# An antibody Fv against a Lachnospiraceae DUF3168 protein

The starting design is a 234-residue antibody Fv, modelled against a largely helical face of a DUF3168 domain-containing protein from Lachnospiraceae. All structures and outcomes here come from computational prediction, and none is measured.

Target: MKTAEQAIHDCLWKYLAAKLPVYESRPMKDVGYPFGDFEDFSTGYLATKGRALPQITVNLNIWDKHEKRSNVSAICSHLMDYARGLEKAYGYEVSLRISDSTFTINEDRTVTPSIWRGMVSLVFDIL

Starting design: VH: QITLKESGPTLVKPTQTLTLTCSFSGFSATDYNFEVGWIRQPPGKALEWLALINSYDTKQHTTSLKTRLTISKDTSKNQVVLTMTNMDPVDTATYYCARLFIDEDTGSTTIGIWGQGTTVTVSS VL: ELVLTQPPSVSAAPGQKVTISCSGSSSSLGGYDISWYQQLPGTAPKLLIYDDDERPSGIPDRFSGSKSGTSATLGITGLQTGDEADYYCGTYDFRKRVYVFGGGTELTVL

Co-folded model of the target and the binder:
Amino acid sequence: MKTAEQAIHDCLWKYLAAKLPVYESRPMKDVGYPFGDFEDFSTGYLATKGRALPQITVNLNIWDKHEKRSNVSAICSHLMDYARGLEKAYGYEVSLRISDSTFTINEDRTVTPSIWRGMVSLVFDIL
Amino acid sequence: QITLKESGPTLVKPTQTLTLTCSFSGFSATDYNFEVGWIRQPPGKALEWLALINSYDTKQHTTSLKTRLTISKDTSKNQVVLTMTNMDPVDTATYYCARLFIDEDTGSTTIGIWGQGTTVTVSS
Amino acid sequence: ELVLTQPPSVSAAPGQKVTISCSGSSSSLGGYDISWYQQLPGTAPKLLIYDDDERPSGIPDRFSGSKSGTSATLGITGLQTGDEADYYCGTYDFRKRVYVFGGGTELTVL
Repeated sequence: MKTAEQAIHDCLWKYLAAKLPVYESRPMKDVGYPFGDFEDFSTGYLATKGRALPQITVNLNIWDKHEKRSNVSAICSHLMDYARGLEKAYGYEVSLRISDSTFTINEDRTVTPSIWRGMVSLVFDIL
Repeated sequence: QITLKESGPTLVKPTQTLTLTCSFSGFSATDYNFEVGWIRQPPGKALEWLALINSYDTKQHTTSLKTRLTISKDTSKNQVVLTMTNMDPVDTATYYCARLFIDEDTGSTTIGIWGQGTTVTVSS
Repeated sequence: ELVLTQPPSVSAAPGQKVTISCSGSSSSLGGYDISWYQQLPGTAPKLLIYDDDERPSGIPDRFSGSKSGTSATLGITGLQTGDEADYYCGTYDFRKRVYVFGGGTELTVL
């Protein structure tokens, strides 16, 4: 049986991998664009009467070429829509906490030509 | 209501480049869930996957033909174009384009609607 | 490196039931959603079953799909001569991001 963190990971992976190359961590070599990578996962617990409920925070990135900012925006926006509609993950009942979930688009100028990074942070409550 | 039709040359000489066009209606290349693929079938043989392109301009090519295949889309014309370089008689086949569907709940991809196919013969 | 294996041929008499198997190479098919395609002689393939057991609109319920362990199965009941065709299983290999077909099965109705 998967942990709640692994269940969320696997849902996000299947969704993204169907649409673009995705990696467990940022590739050390040039893999082309667009692509996504997972940065980190954290598990917190929200105590309620009689039990502790997991809360999963996921950070991931979407990358594309300097002329493709709108593509990064679209991918991030569609990922938020998928996550918002996600109600079950491998037997767990889940809900995106939209008020704590964000994405930010930044230009990475450490390479030439520059590239775009969509920094996505998703917070899931486990019900 | 969704249709796809392949067009291009029916006879190609060895070493030439094949260009095939998939023209479709009933959906748009601008749709966020747009995905079109190419499959071929040599005479009397099994189906062989070639390539896909999606709404994000993400492309995939079968590994054995990656250096010979190029796939692109023209959103203004609702067309997808497949190019295959250095044609050989073994590439003689019927070529299909198809509308792919993704089930967002499962992440699965299905070849939902096929074109009629176009037969390409590679011969001197 | 997923490989789907099908028997090369199967046959049965009209009115009978036939099954066509689709086996994964060295791994479980539990993480893959299997589709089935029918290709009548001289025609393009058409989708017959998706998501292991779902029928698109217009496909009669005498066609069914199932999956267990490392194998998927297409079942055809009330076999008709018009069912003579090649049948392919297929799935998306998410590790390689490529679609994979089985080798195909020729169904003969005797």

Numbering is sequential along each chain. Binder residues carry the prefix VH or VL, and unprefixed residues are the target's.

CDR-H2 supplies most of the initial contact. VH Y56 lies against K19, A74, I75 and H78 and hydrogen-bonds to N71 and H78, VH N54 and VH T58 bond to the K19 backbone, and VH D57 pairs with K68. Around this loop, VH Y32 rests on H78, VH E104 forms a salt bridge with K19, and VL R97 leans on P21.

## Around target A18, K19 and H78

Round 1 combines VH Y32H, VH Y56H, VH I102E and VL R97W. After these mutations, the binder is predicted to bind far more loosely than the start. No reliable pose emerges. Shrinking both tyrosines beside H78 may contribute, but their effect cannot be separated from the rest.

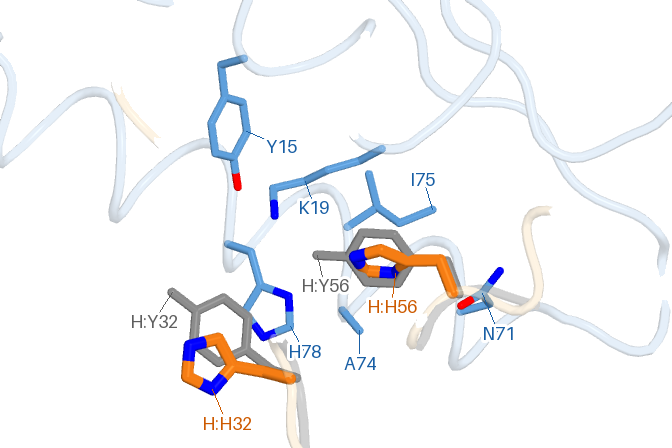
VH Y56H and VH Y32H overlaid on the starting pose near K19, I75 and H78, with old side chains gray, new ones orange and target residues blue. Only one of the repeated predictions is pictured each time, with dashes for its possible hydrogen bonds; the discussion ignores those that don't recur across predictions.

In round 2, VH E35W appears highly detrimental to predicted binding. The glutamate only grazes A18, and the variant cannot be placed with confidence. One possibility is that an indole is too bulky for this position.

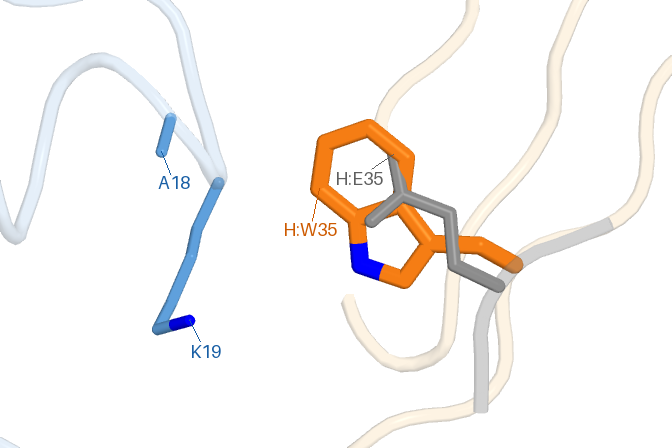
VH E35W beside target A18 and K19.

## From target K14 to the P21 loop

Round 3 tests VL G31D, and the predicted consequence is stronger binding. The glycine hardly reaches K14, whereas the aspartate hydrogen-bonds to it through its own backbone. VH I102 also settles onto A18, and VL R97 onto A17, suggesting a benefit from how the whole Fv sits. This variant becomes the running best.

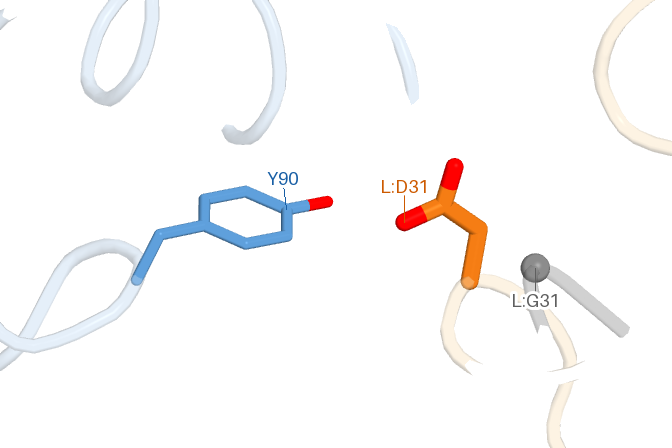
VL G31D with target Y90.

With VH Y56P and VL F94K in round 4, modelled binding worsens sharply. Beforehand, the tyrosine covers K19, N71, I75 and H78, and the phenylalanine covers W13 and K14. Afterwards there is no dependable pose. Losing aromatic packing at both patches is a plausible cause, and proline may also distort CDR-H2.

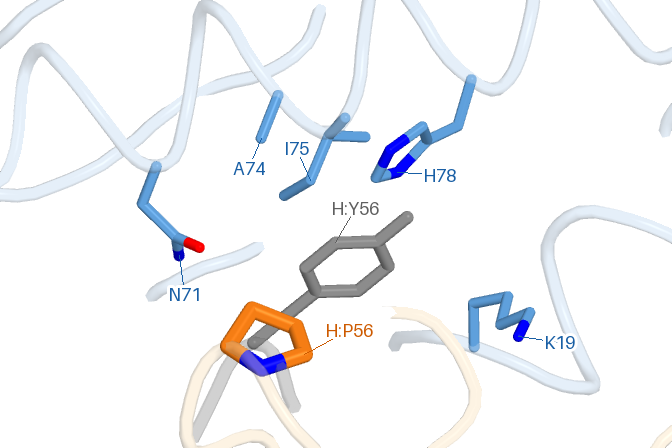
VH Y56P overlaid on the earlier pose near target K19, N71, I75 and H78.

The VL R97Y variant of round 5 is expected to bind about as well as the running best. Arginine hydrogen-bonds to the backbones of A17 and L20. Tyrosine bonds to the V22 backbone instead and still lies against A17 and P21, apparently an even trade. Arginine stays.

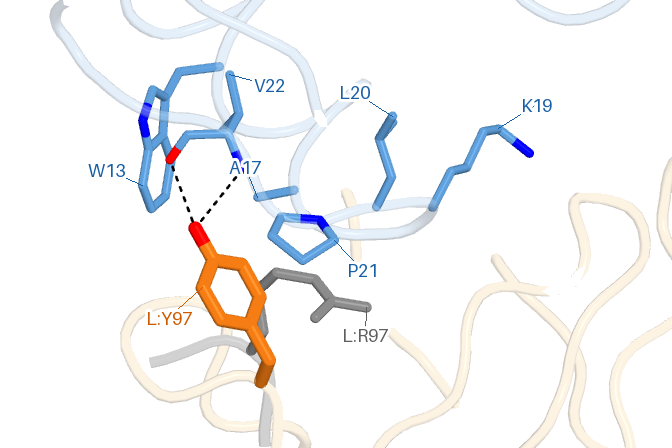
VL R97Y near target A17, L20, P21 and V22.

Round 6 introduces VH Y32D, VH N54T, VH G112D and VL Y92F, and predicted target engagement improves. VH D32 keeps the contact with H78 and adds a backbone hydrogen bond to K19. VH T54 retains the bond to the K19 backbone and now packs against that lysine, which also gains a salt bridge to VH E35. VL F92 gives up a hydrogen bond to A17 but covers both A17 and A18, small nonpolar residues that suit a phenyl ring. VH position 112 makes no lasting contact in either form. All four mutations carry forward, with their individual contributions unresolved.

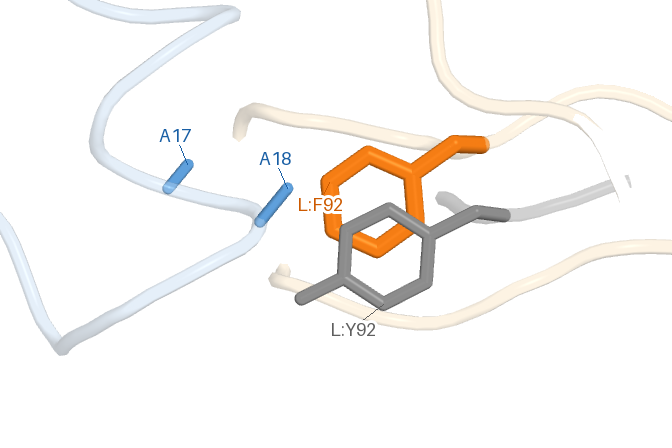
VL Y92F beside target A17 and A18.

## Target Y15 and its helix

Round 7 brings VH Y56N, VH E104W, VH T109I and VL R95W, after which the binder is predicted to bind as before. The last three turn glancing contacts into packing: VH W104 on Y15, K19 and H78, VH I109 on A18, and VL W95 on H9, D10 and W13. Meanwhile VH N56 leaves I75 and H78, and the VH E35 salt bridge disappears. Gains and losses may cancel, and the running best stands.

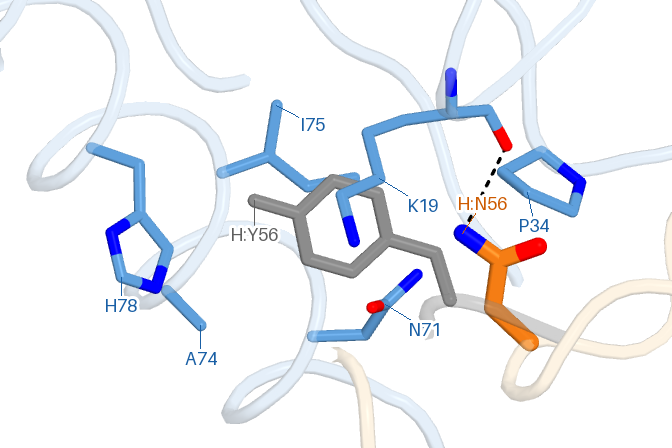
VH Y56N among target K19, P34, I75 and H78.

In round 8, VH D32W with VH G107Y appears detrimental to computed binding. The tyrosine reaches Y15 and Y82, which glycine only skims. However, VH W32 loses the aspartate's H78 contact and backbone bond to K19, and VH E35 no longer pairs with K19. These losses may outweigh the added packing.

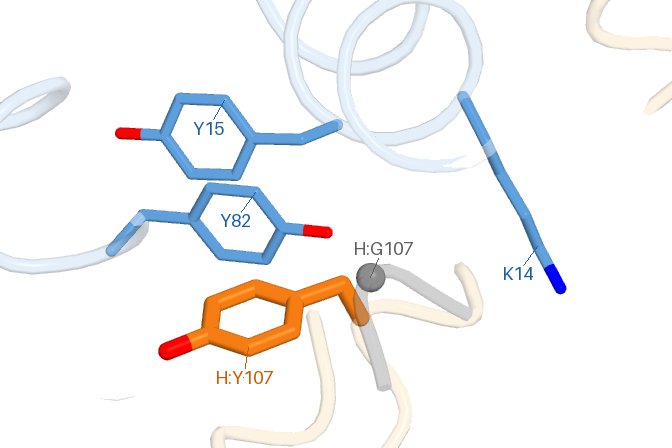
VH G107Y near target K14, Y15 and Y82.

Round 9 makes VH T109P, VL D31E, VL F92E and VL R97E, and the expected consequence is greatly weakened binding. VH position 109 stays marginal, and VL E31 keeps the aspartate's salt bridge to K2. VL E92 largely withdraws from A17 and A18, while VL E97 lets go of L20 and P21. Carboxylates are probably a poor match for this nonpolar stretch.

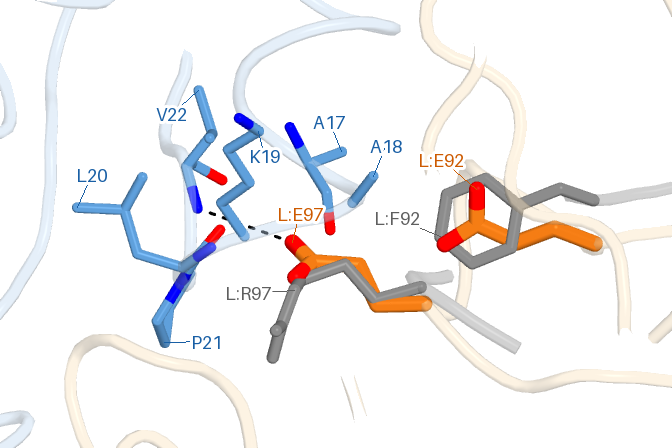
VL R97E and VL F92E along target A17 to V22.

With VH D32H, VH T54W, VH G107L and VL D31W in round 10, predicted binding holds. VH H32 still meets K19 and H78, and VH W54 bonds to the backbone of A18 in place of K19. VH L107 adds packing on C11, K14, Y15 and Y82, and VL W31 on D10, W13 and K14. Salt bridges to K2, K14 and K19 are lost, perhaps offsetting the larger contact surface. None of these mutations is kept.

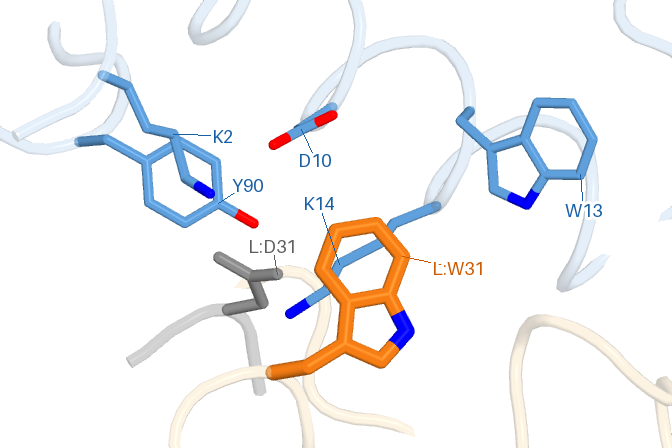
VL D31W among target K2, D10, W13, K14 and Y90.

The round 11 variant, VH E35V with VH D105V, is predicted to bind the target better. VH V35 only brushes A18 and cannot keep the salt bridge to K19, which passes to VH D32. VH Y56 gains N71 and releases H78. VH position 105 remains peripheral, shifting from the G85–K88 stretch towards Y82 and L86. The new pairing at K19 may help, but neither valine is tested alone. Both enter the running best.

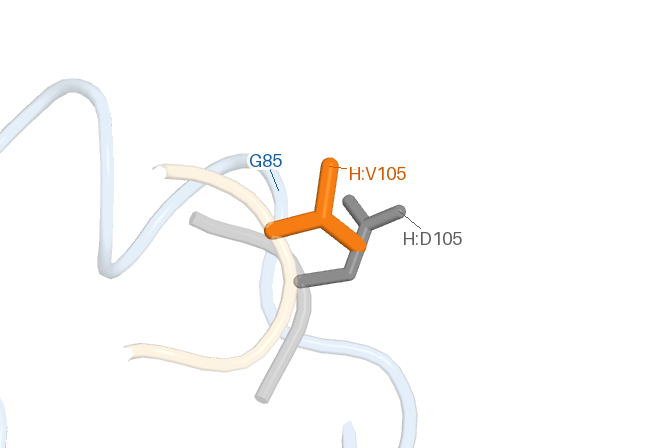
VH D105V near target G85.

## The D10–W13 patch and the K19 region

Round 12 tests VL R95D, which reduces predicted target engagement. Arginine forms a salt bridge with D10, despite sitting near the positive K2. Aspartate retains only a faint contact with W13, and VH I102 slips off Y15. Losing the charge pair is a likely cause, although round 7 suggests that tryptophan packing may substitute for it.

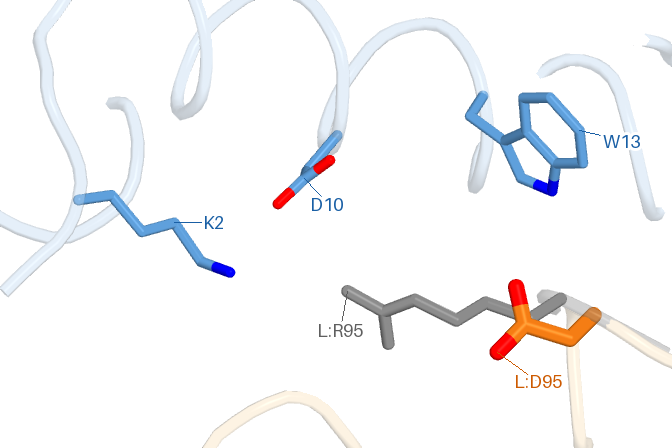
VL R95D near target K2, D10 and W13.

After VH T54Q, VH Y56W, VH G107W and VL R97I in round 13, the binder is expected to bind much more loosely. Both tryptophans find packing, including on K19. Yet VH Q54 leaves K19 for the A18 backbone, VH D32 loses its salt bridge, and VL I97 cannot make arginine's hydrogen bonds to A17 and L20. The added bulk seems not to repay these polar losses.

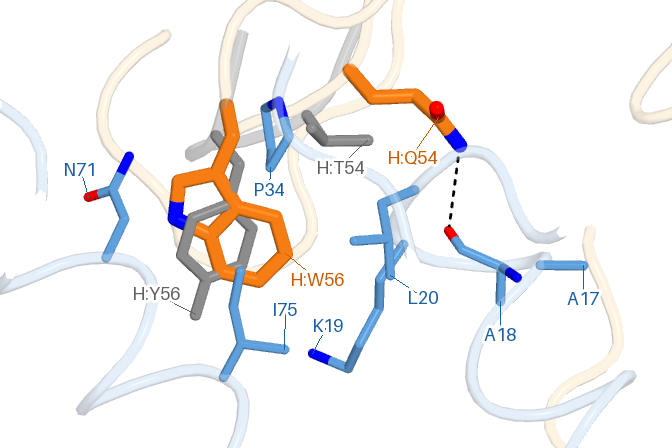
VH Y56W and VH T54Q near target A18, K19, P34, N71 and I75.

In round 14, VH G107F with VL F94L appears harmful to modelled binding. VH F107 lies against K14, Y15 and Y82, where glycine makes little contact. VL L94 still touches W13 and K14 and extends to A17 and A18, but its backbone no longer bonds to W13. VH I102 also leaves Y15 and K19, hinting at a wider shift.

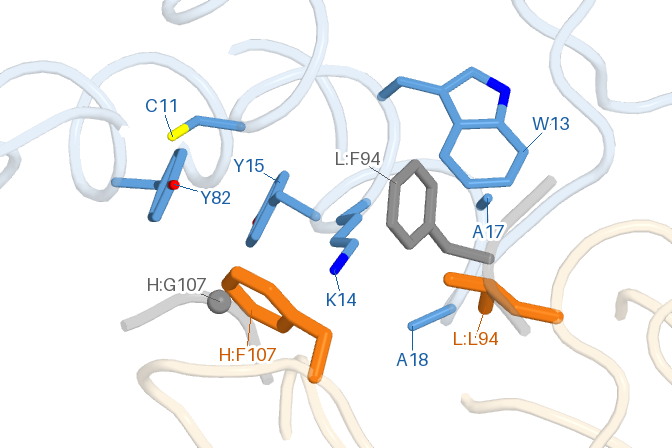
VL F94L and VH G107F near target W13, K14, Y15 and Y82.

Round 15 combines VH D32I, VH T54R, VH E104F and VL D33E, and the predicted consequence is much weaker binding. Isoleucine stays on H78 but loses the hydrogen bond there and the K19 salt bridge. Arginine moves threonine's hydrogen bond to the A18 backbone and brings a positive charge beside K19. Phenylalanine exchanges a hydrogen bond to Y15 for packing, while VL E33 preserves the salt bridge to K14. A poorer charge match around K19 is a reasonable explanation.

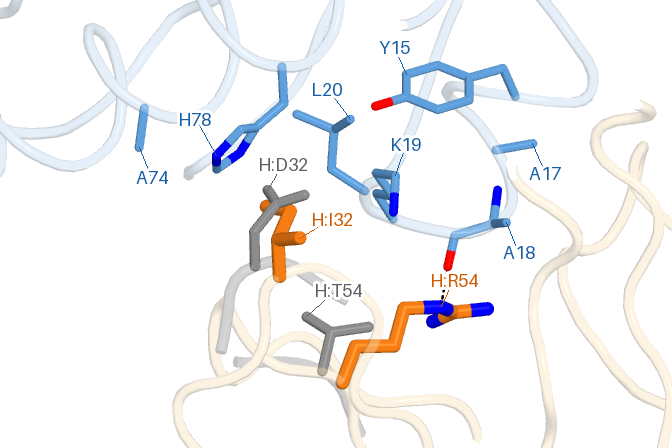
VH D32I and VH T54R near target A18, K19 and H78.

With VL F94L alone in round 16, predicted binding worsens greatly. As in round 14, leucine reaches A17 and A18 but loses the backbone bond to W13, while VH T58 leaves P34 and VH I102 leaves Y15 and K19. The phenyl ring may therefore help position both chains. The milder loss in round 14 suggests that VH G107F partly compensates for the leucine.

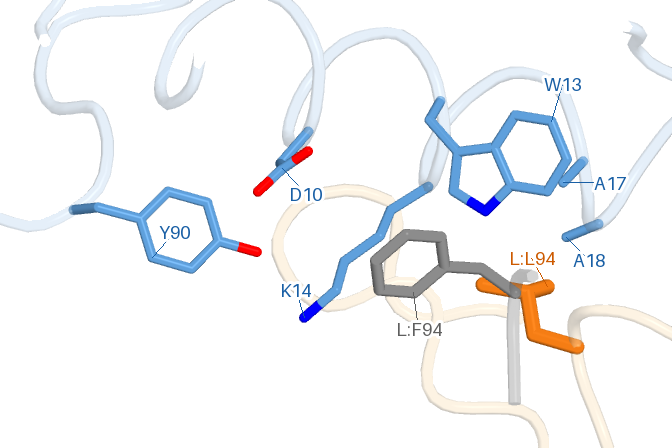
VL F94L among target W13, K14, A17 and A18.

## The whole interface

The best design overall is the round 11 variant, predicted to bind far better than the start. It carries VH Y32D, VH E35V, VH N54T, VH D105V, VH G112D, VL G31D and VL Y92F.

Final design: VH: QITLKESGPTLVKPTQTLTLTCSFSGFSATDDNFVVGWIRQPPGKALEWLALITSYDTKQHTTSLKTRLTISKDTSKNQVVLTMTNMDPVDTATYYCARLFIDEVTGSTTIDIWGQGTTVTVSS VL: ELVLTQPPSVSAAPGQKVTISCSGSSSSLGDYDISWYQQLPGTAPKLLIYDDDERPSGIPDRFSGSKSGTSATLGITGLQTGDEADYYCGTFDFRKRVYVFGGGTELTVL

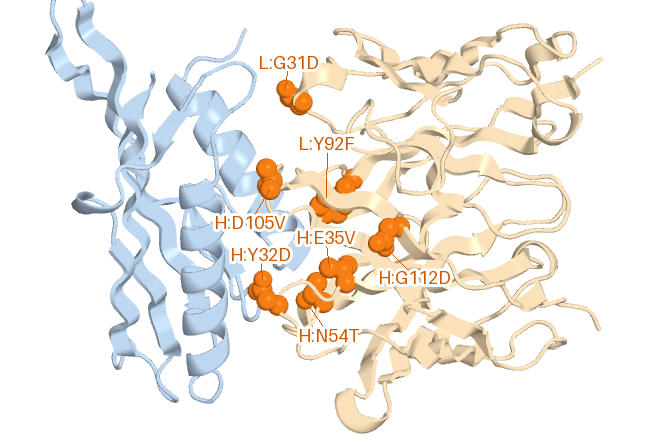
The final complex, with the target pale blue, the binder pale orange and side chains that differ from the start as orange spheres.

On the VH side, the predictions favor surrounding K19 with an acidic partner at VH 32, small hydrogen-bonding side chains at VH 54 and VH 58, and packing from VH Y56 and VH I102. These preferences rest on modelled contacts and grouped mutations, so each is tentative.

Single mutations give firmer guidance for VL. They favor phenylalanine over leucine at VL 94 against W13 and K14, arginine over aspartate at VL 95 opposite D10, and aspartate over glycine at VL 31. VL 97 accepts arginine or tyrosine, both able to cover P21 while bonding to nearby backbone. The best model also places a phenyl ring at VL 92 over A17 and A18, and an acid at VL 33 beside K14.

The predictions argue against tryptophan at VH 35 and, less directly, against acids facing A17, A18 and P21, or extra bulk gained at the cost of the polar contacts around K19.